Sequence changes in a nanobody modelled against a DUF3303 domain-containing protein

Target, a DUF3303 domain-containing protein from Alphaproteobacteria: MLFHVTHTHDYQTCMAHREEARNEFNDGFTKAAAANKVQILATYNNRGRHTRIWILEAPDYHAVDKALEPILKFGNYDIMPVSAM

Starting nanobody, numbered sequentially along the chain: QVQLVESGGGLVQAGGSLRLSCAASGSIISINEMGWYRQAPGKQREVVATSGRSRDTYYADSVKGRFTISRDNDKNTVDLQMNNLKPEDTADYYCRALAQLEDYPVLAYWGQGTQVTVSS

Co-folded model of the target and the binder:
Amino acid sequence: MLFHVTHTHDYQTCMAHREEARNEFNDGFTKAAAANKVQILATYNNRGRHTRIWILEAPDYHAVDKALEPILKFGNYDIMPVSAM
Amino acid sequence: QVQLVESGGGLVQAGGSLRLSCAASGSIISINEMGWYRQAPGKQREVVATSGRSRDTYYADSVKGRFTISRDNDKNTVDLQMNNLKPEDTADYYCRALAQLEDYPVLAYWGQGTQVTVSS
Repeated sequence: MLFHVTHTHDYQTCMAHREEARNEFNDGFTKAAAANKVQILATYNNRGRHTRIWILEAPDYHAVDKALEPILKFGNYDIMPVSAM
Repeated sequence: QVQLVESGGGLVQAGGSLRLSCAASGSIISINEMGWYRQAPGKQREVVATSGRSRDTYYADSVKGRFTISRDNDKNTVDLQMNNLKPEDTADYYCRALAQLEDYPVLAYWGQGTQVTVSS
């Protein structure tokens, strides 16, 4: 199944200039995705909106939810099932 | 353009060792993750091991303690040391990189694969 996933965070808590937090966020997600059979197909960033967007392929919602668990502390997430056109 | 080139596959007896290597080349700004996947005949492709930008690693349960992934960020290479090989490790092994090229999002790139055959 394909998913469009959005991460958002508050401008006061932005990780852009905090290397350790940024590495924990990025590597935490890629590691958890591997562990839960979640394929990261594309990653987009909108700095002004403090938003990260992923296009994922995963077996179900539960797999995506588990892949986000290590990074839930960094912001809010919207998990949206999508289909290719 | 990104190219991933695998090497090191072959035929080995059970209990033996192999070392796979993968080099990424092209107009690469950064690589967020490199890893190894495998696909046995009639089965789905599965993750074997991954290494993130800060070298945090993941291993599938079936290979923990036997396989070791290592990444060289200066050379954009990832190696897989495979020890105590078993017949069930027989598969095509694929390198994958999550990489950013200039003016593109981070995308997944795959190598052509290298065959590993473990005979009993």

All structures and binding outcomes described here are computed predictions, not measurements.

The first mutant is p.Thr50Val + p.Tyr58His. In the binder's CDR2, Thr50 grazes target Ala34, and Tyr58 rests against target Ala34 and Ala35. Relative to the reference (the best design so far, initially the starting nanobody), the predicted interaction is weaker. No reliable pose emerges. Histidine may cover the helical alanines less well than tyrosine, although either change could be responsible.

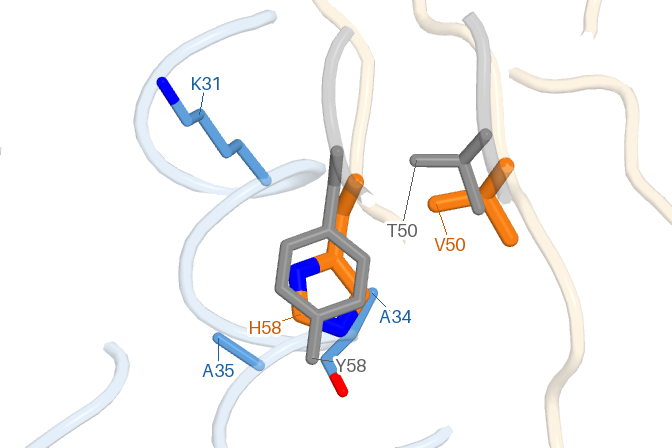
Changes p.Thr50Val + p.Tyr58His near target Lys31, Ala34 and Ala35, with old side chains gray, new ones orange and target residues blue. Each close-up shows one of several predicted models, with close polar atoms joined by dashes; the discussion ignores those that don't recur across predictions.

The mutant p.Thr50Asn alters only the threonine at the edge of target Ala34. It is predicted to associate less readily than the reference, and its placement is uncertain. So light a contact does not explain the loss; the β-branched threonine may help support the binder's own strand.

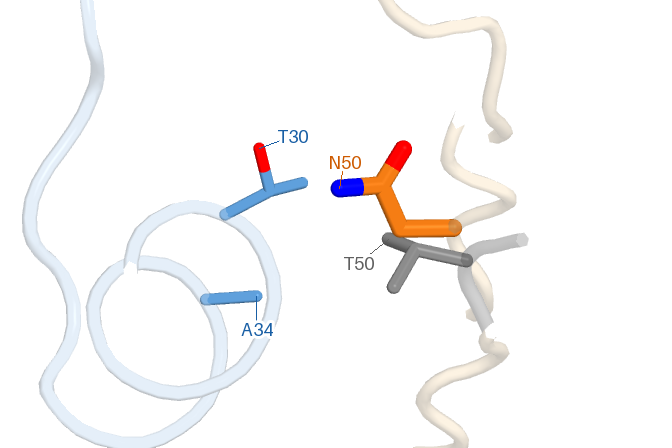
Change p.Thr50Asn near target Thr30 and Ala34.

Next is p.Glu33Asp + p.Ser54Ala + p.Tyr58Gln + p.Leu107Tyr. Binder Glu33, in CDR1, brushes target Thr30 and Lys31; Ser54 lies against Asn23 and hydrogen-bonds to Asp27; Tyr58 covers the alanine pair; and Leu107, in CDR3, meets Ala42. Together, the changes push predicted binding downward. The complex is not confidently modelled, and disruption of the nonpolar contacts at binder positions 58 and 107 is one possible cause.

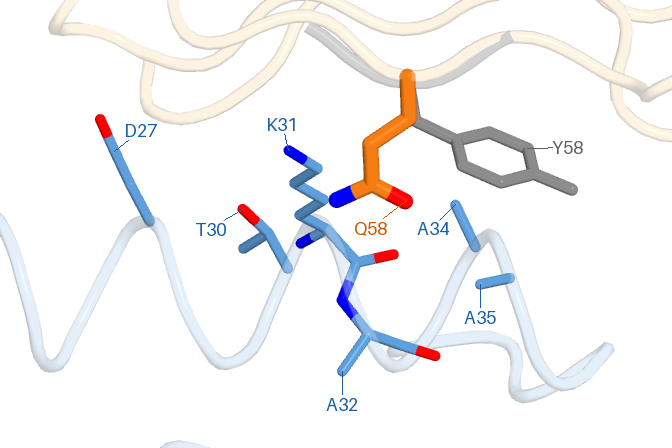
Change p.Tyr58Gln, overlaid on the reference pose, near target Lys31, Ala34 and Ala35.

In p.Asp56Val + p.Tyr58Ser + p.Leu98Arg + p.Leu107His, the binder residues replaced are Asp56, which forms a salt bridge with target Lys31, and Tyr58, Leu98 and Leu107, which contact the alanine pair, Ile40 and Ala42, respectively. The mutant is predicted to bind less strongly, with no settled orientation. Polar or charged groups plausibly suit these nonpolar patches poorly.

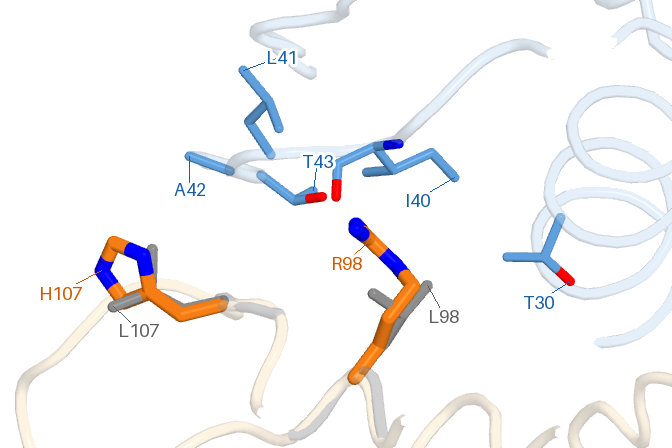
Changes p.Leu98Arg + p.Leu107His, overlaid on the reference pose, near target Ile40, Leu41 and Ala42.

The mutant p.Ser54Asp + p.Tyr58Asn replaces the serine bonded to target Asp27 and the tyrosine over Ala34 and Ala35. The substitutions are expected to leave a weaker binder. No dependable pose is obtained. The new carboxylate could repel Asp27, and asparagine lacks tyrosine's broad ring, but these effects cannot be separated.

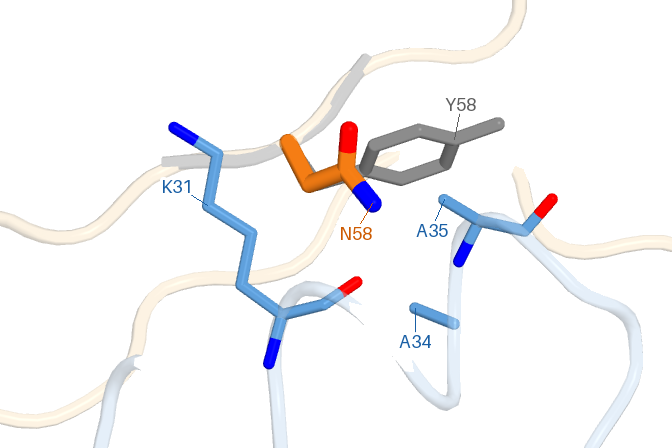
Change p.Tyr58Asn, overlaid on the reference pose, near target Lys31, Ala34 and Ala35.

The single change p.Asp56Thr replaces the CDR2 aspartate paired with target Lys31. Once it is made, the binder is predicted to grip more tightly than the reference. Thr56 hydrogen-bonds to target Asp27 through both backbone and side chain and lies against Asp27 and Lys31. The salt bridge disappears, as does the backbone bond from binder Thr57 to Lys31. Exchanging a negative charge near Asp27 for a hydrogen-bond donor apparently outweighs those losses. This mutant becomes the reference.

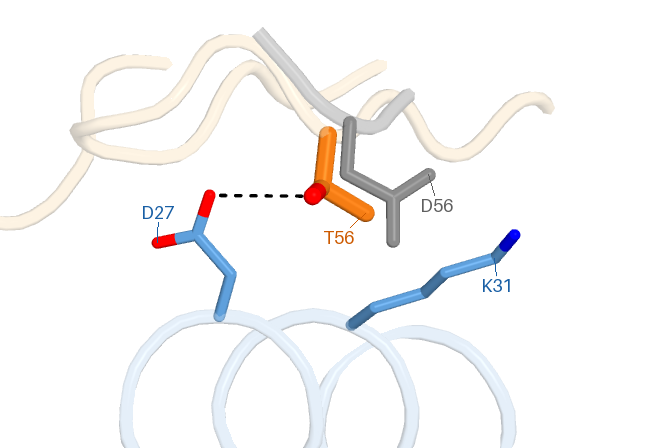
Change p.Asp56Thr with target Asp27 and Lys31.

In p.Glu33Ile + p.Val106Thr, binder Glu33 starts out against target Thr30, while Val106 touches target Thr43 and pairs with its backbone. Relative to the reference, the predicted interaction is much weaker. The mutant cannot be placed with confidence. Threonine retains valine's shape and backbone groups, so the earlier contacts offer no clear explanation.

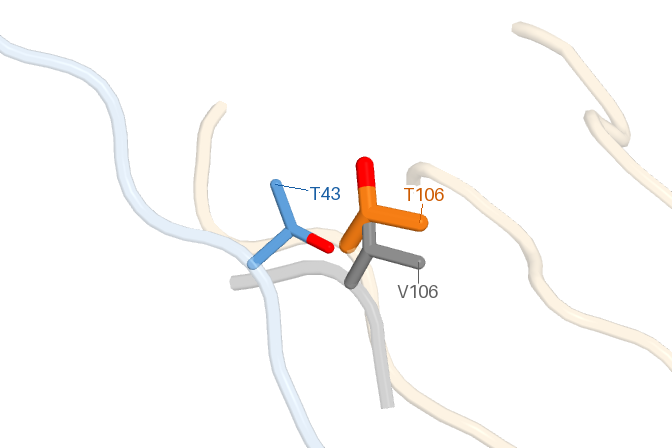
Change p.Val106Thr beside target Thr43.

The mutant p.Gly52Asp + p.Arg53Pro + p.Leu98Tyr + p.Val106Asp spans two binder loops. Gly52 skims target Asp27, the Arg53 backbone bonds to that aspartate, Leu98 contacts Ile40, and Val106 pairs with Thr43. It is predicted to associate far less readily and has no reliable pose. Proline lacks a backbone NH to donate, and Asp52 brings a like charge toward Asp27; both may contribute.

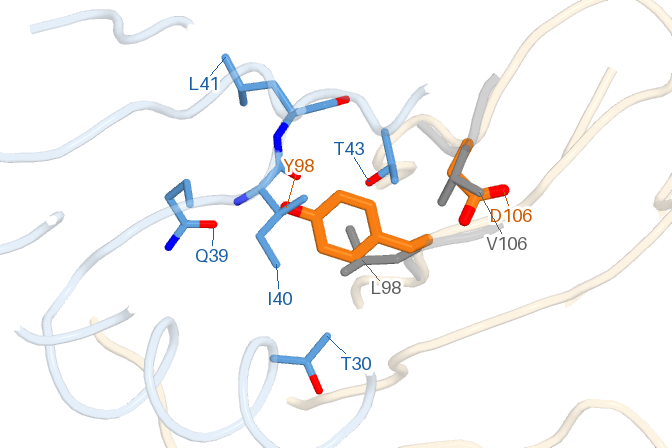
Changes p.Leu98Tyr + p.Val106Asp, overlaid on the reference pose, near target Ile40, Leu41 and Thr43.

Within CDR3, p.Leu98Asn + p.Pro105Gly replaces the side chains lying against target Ile40 and Tyr44. The pair pushes predicted binding sharply downward. No convincing complex forms in the model, possibly because both changes strip nonpolar surface from the loop while glycine also makes it more flexible.

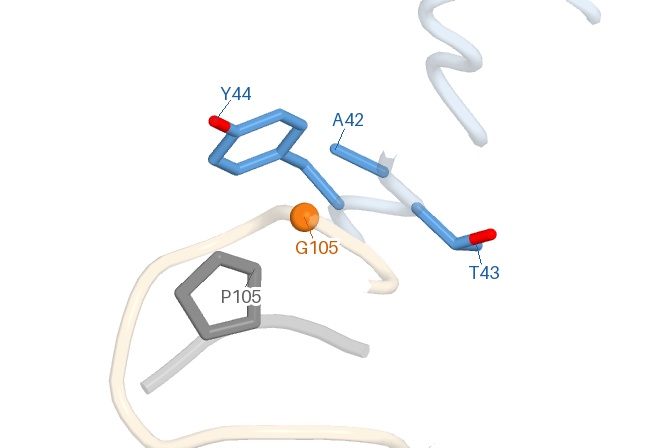
Change p.Pro105Gly, overlaid on the reference pose, near target Thr43 and Tyr44.

The mutant p.Ser54Ala + p.Tyr104Gly alters the serine touching target Asn23 and Asp27, together with a CDR3 tyrosine that has no persistent target contact. It is predicted to bind more strongly. Ala54 keeps the Asn23 contact and the backbone bond to Asp27, and the backbone of binder Arg55 now bonds to Asp27 too. Gly104 still has no steady partner. The serine hydroxyl thus appears dispensable, and the earlier loss with Ala54 may reflect its accompanying changes. Neither change can be credited alone, and both enter the reference.

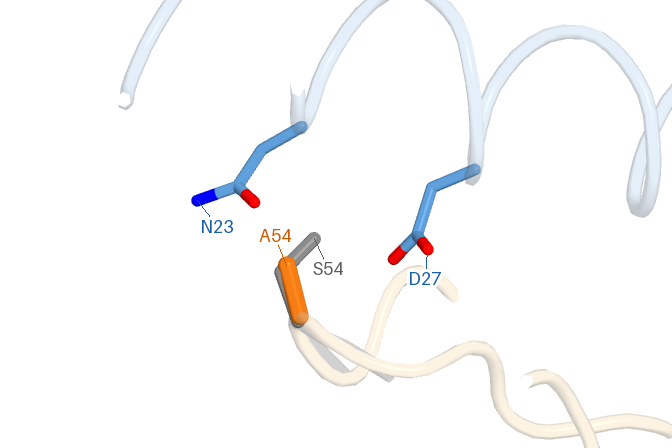
Change p.Ser54Ala with target Asn23 and Asp27.

In p.Thr56Tyr + p.Thr57Ile + p.Tyr58His + p.Leu98Asn, the outgoing Thr56 bonds to target Asp27, Thr57 grazes Lys31, Tyr58 covers Lys31, Ala34 and Ala35, and Leu98 meets Ile40. The substitutions are expected to leave a much weaker binder. Its position on the target is unresolved. A tyrosine probably cannot reproduce the short-range bond of Thr56, and two nonpolar contacts are disturbed at the same time.

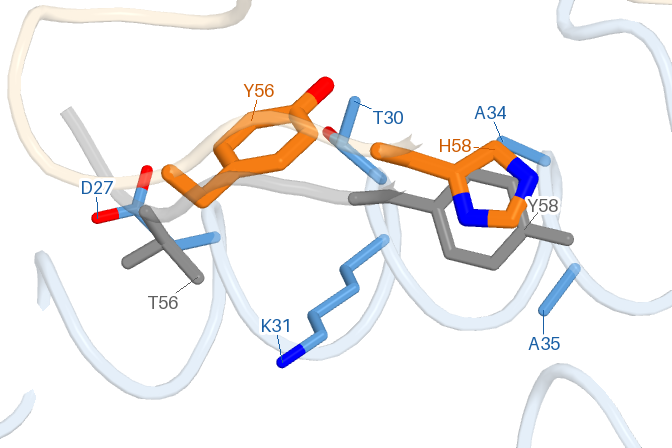
Changes p.Thr56Tyr + p.Tyr58His near target Asp27, Lys31, Ala34 and Ala35.

The mutant p.Asn32Leu + p.Arg53Tyr + p.Pro105Val + p.Val106Gly involves all three binder loops. Asn32 has no stable contact, the Arg53 backbone bonds to target Asp27, Pro105 rests on Tyr44, and Val106 pairs with Thr43. With these changes, the binder is predicted to grip more tightly than the reference. Tyr53 keeps the backbone bond and adds contacts with target Asn26 and Thr30, while Leu32 just reaches Thr43. Val105 still meets Tyr44, and Gly106 still pairs with Thr43. Elsewhere in the binder, Gly104 gains backbone pairing with target Asn45, Ala108 contacts Leu41, and Arg96 bonds to the Ile40 backbone. CDR3 may now lie better along the target strand, although no single change is isolated. All four are carried into the reference.

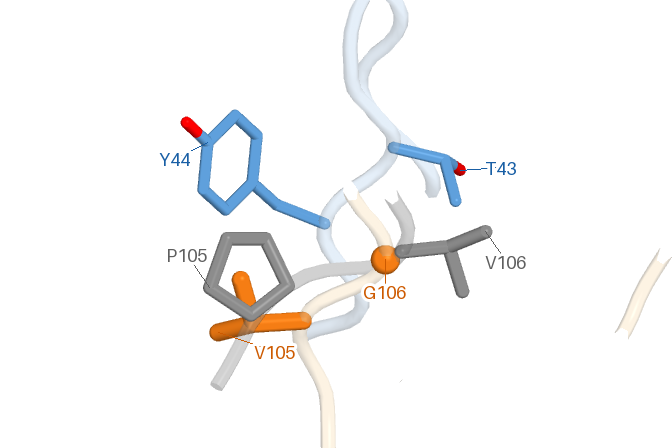
Changes p.Pro105Val + p.Val106Gly with target Thr43 and Tyr44.

Next is p.Thr50Ile + p.Gly52Tyr + p.Thr56Asn + p.Arg96Thr. Binder Thr50 lightly touches target Ala34, Gly52 skims Asp27 and Thr30, Thr56 bonds to Asp27, and Arg96 bonds to the Ile40 backbone. Relative to the reference, the predicted interaction is far weaker. Ile50 still grazes Ala34, and Tyr52 gains packing and hydrogen bonds at Thr30 and Lys31. However, Thr96 loses the target, Asn56 only brushes it, and binder residues 53 to 56 no longer bond to Asp27. The new ring may lever CDR2 away from that aspartate.

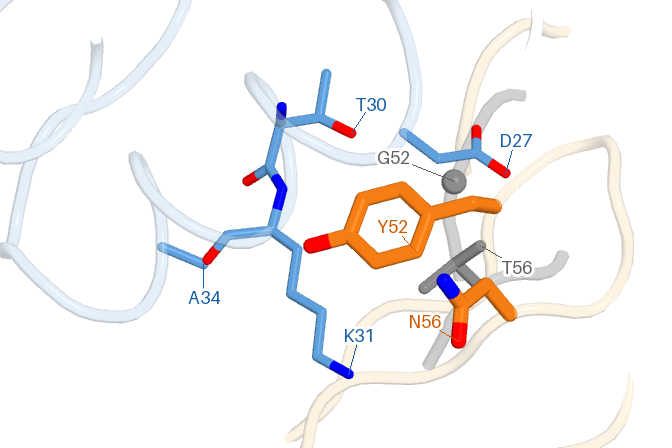
Changes p.Gly52Tyr + p.Thr56Asn near target Asp27, Thr30 and Lys31.

In p.Thr50Ser + p.Tyr58Ala + p.Gly104Arg + p.Gly106Thr, the changes fall on the threonine and tyrosine beside target Ala34 and on the glycines paired with target Asn45 and Thr43. The mutant is predicted to associate far less readily. Both backbone pairings survive, Ser50 stays near Ala34, and binder Leu32 gains contacts with Asn26 and Thr30. Ala58, however, reaches only Lys31. Uncovering Ala34 and Ala35 is a plausible cost, though strain from replacing the glycines cannot be excluded.

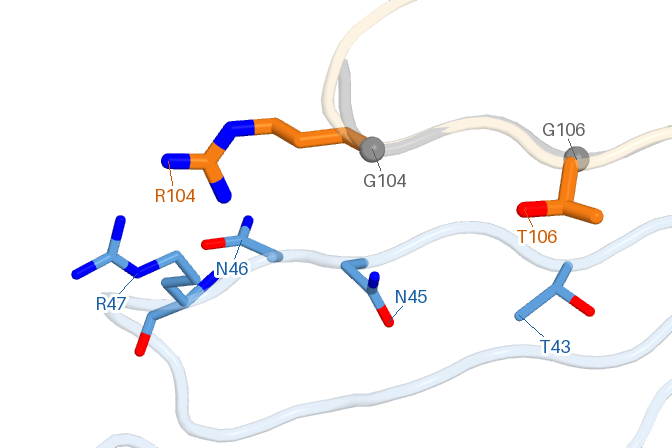
Changes p.Gly104Arg + p.Gly106Thr near target Thr43 and Asn45.

The single change p.Ala54Tyr replaces a residue that touches target Asn23 and bonds to Asp27 through its backbone. It leaves predicted binding essentially where it was. Tyr54 preserves those interactions, lies against Arg22 and Asp27, and hydrogen-bonds to Arg22. The position evidently has room for a ring, but the added polar contact may only repay the cost of displacing water. The reference keeps Ala54.

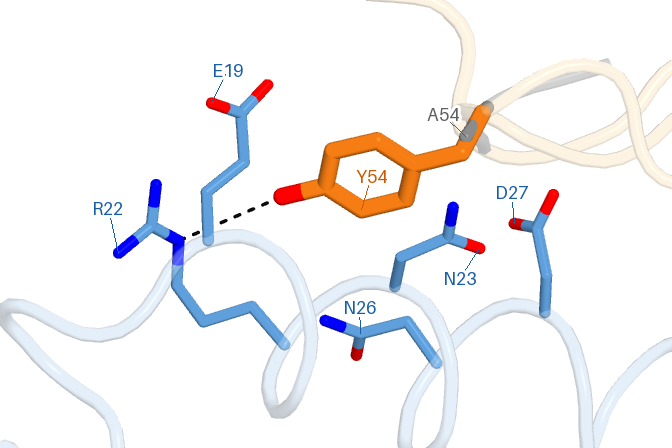
Change p.Ala54Tyr with target Arg22, Asn23 and Asp27.

The mutant p.Leu98Val + p.Gly106Arg alters the leucine against target Ile40 and the glycine paired with target Thr43. It is predicted to bind much less strongly, and no trustworthy pose is found. Valine may fall short of Ile40, while arginine could crowd the strand or be repelled by the target's nearby Arg52.

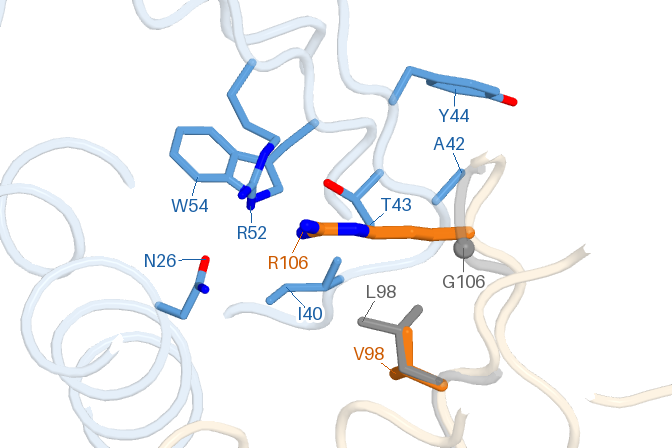
Changes p.Leu98Val + p.Gly106Arg, overlaid on the reference pose, near target Ile40, Thr43 and Arg52.

In p.Gly52Arg + p.Gly104Thr, one outgoing glycine skims target Asp27 and Thr30, and the other pairs with Asn45. The substitutions are expected to leave a far weaker binder. Thr104 retains its pairing and adds packing on Asn45, while binder Arg52 contacts Asn26 and Asp27. Binder Arg55 gains a salt bridge to Asp27 and a bond to Asn23, and Thr57 meets Asp27. Yet Tyr53 and Ala54 lose their backbone bonds to Asp27, and Ala54 leaves Asn23. Bulk at binder position 52 again appears to shift the loop, at a cost the new contacts do not offset.

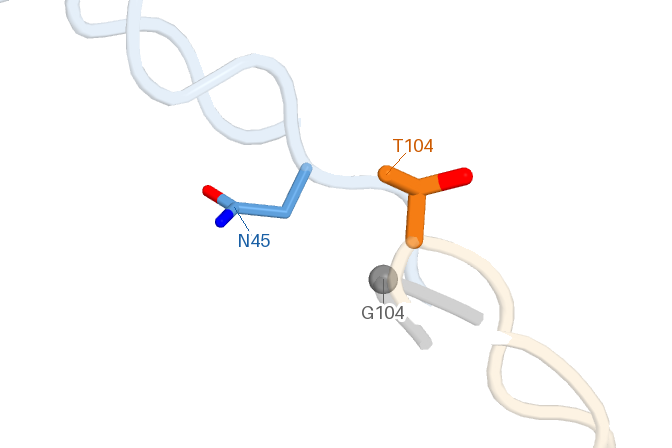
Change p.Gly104Thr with target Asn45.

The mutant p.Leu32Phe + p.Gly52Arg + p.Thr57Asn + p.Leu107Ile replaces binder residues in light contact with target Thr43 (Leu32), Asp27 and Thr30 (Gly52), and Lys31 (Thr57), plus the leucine on Ala42. Once these changes are made, the predicted grip is much looser than that of the reference. The pose is indeterminate. Crowding by the arginine would fit the preceding mutant, but the other changes may also matter.

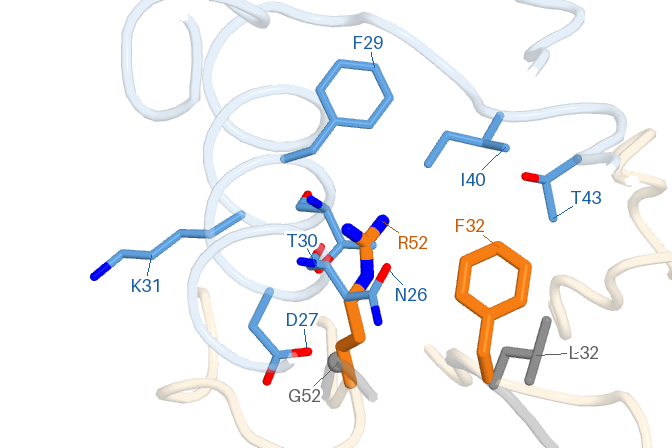
Changes p.Leu32Phe + p.Gly52Arg, overlaid on the reference pose, near target Asn26, Asp27, Thr30 and Thr43.

In p.Leu32Gln + p.Gly52Leu + p.Thr56Ser + p.Gly106Ser, binder Leu32 and Gly106 initially adjoin target Thr43, Gly52 skims Asp27 and Thr30, and Thr56 packs against and bonds to Asp27. Relative to the reference, the predicted interaction is much weaker. Gln32 makes no lasting contact, Leu52 rests on Thr30 and Lys31, and Ser106 keeps the strand pairing. Ser56 retains a side-chain bond to Asp27 but loses its packing and backbone bond, and binder Arg55 also loses its backbone bond. CDR2 again seems to sit less well around the aspartate.

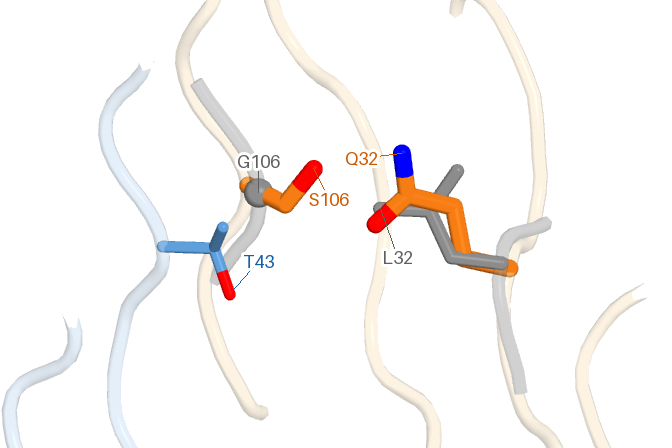
Changes p.Leu32Gln + p.Gly106Ser near target Thr43.

The best design overall is the last reference, p.Asn32Leu + p.Arg53Tyr + p.Ser54Ala + p.Asp56Thr + p.Tyr104Gly + p.Pro105Val + p.Val106Gly. It has a confidently modelled interface and is predicted to bind far better than the starting nanobody.

Its sequence is: QVQLVESGGGLVQAGGSLRLSCAASGSIISILEMGWYRQAPGKQREVVATSGYARTTYYADSVKGRFTISRDNDKNTVDLQMNNLKPEDTADYYCRALAQLEDGVGLAYWGQGTQVTVSS

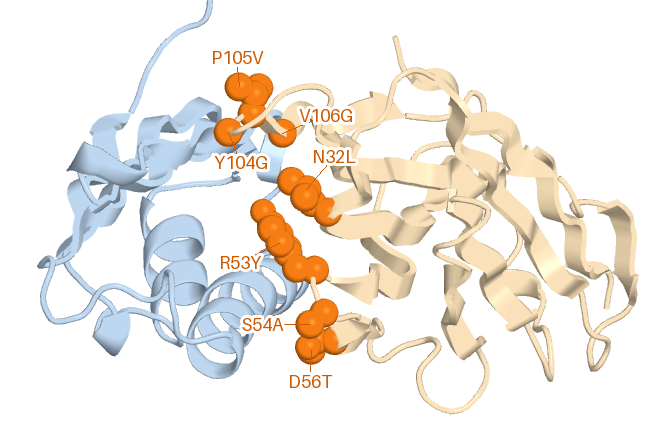
The whole final complex, with the target pale blue, the binder pale orange and side chains that differ from the start as orange spheres.

The predictions favor a binder that engages both the target's helix and its neighboring strand. On the helix, target Asp27 accepts backbone hydrogen bonds from binder residues 53 to 56, and threonine at 56 adds a hydroxyl that is preferred to an aspartate paired with Lys31. Binder position 54 accepts alanine or tyrosine. Aromatic rings at 53 and 58 cover the target's Asn26 and Thr30 and its Lys31, Ala34 and Ala35, respectively, with binder Glu33 on Thr30 and framework Val47 on Ala34.

Along the strand, the favored CDR3 pairs the backbones of Gly104, Gly106 and Ala108 with target Asn45, Thr43 and Leu41. Nonpolar Leu98, Val105 and Leu107 meet target Ile40, Tyr44 and Ala42, and binder Arg96 donates a hydrogen bond to the Ile40 backbone.

The predictions argue against any side chain at binder position 52, acidic groups near target Asp27, asparagine in place of binder Thr50, and replacement of Tyr58, Leu98, Leu107 or the final Gly104 and Gly106. Most of these cautions come from combined changes, so individual contributions remain uncertain. Added side-chain contacts bring no predicted benefit in the mutants that give up backbone bonds to Asp27.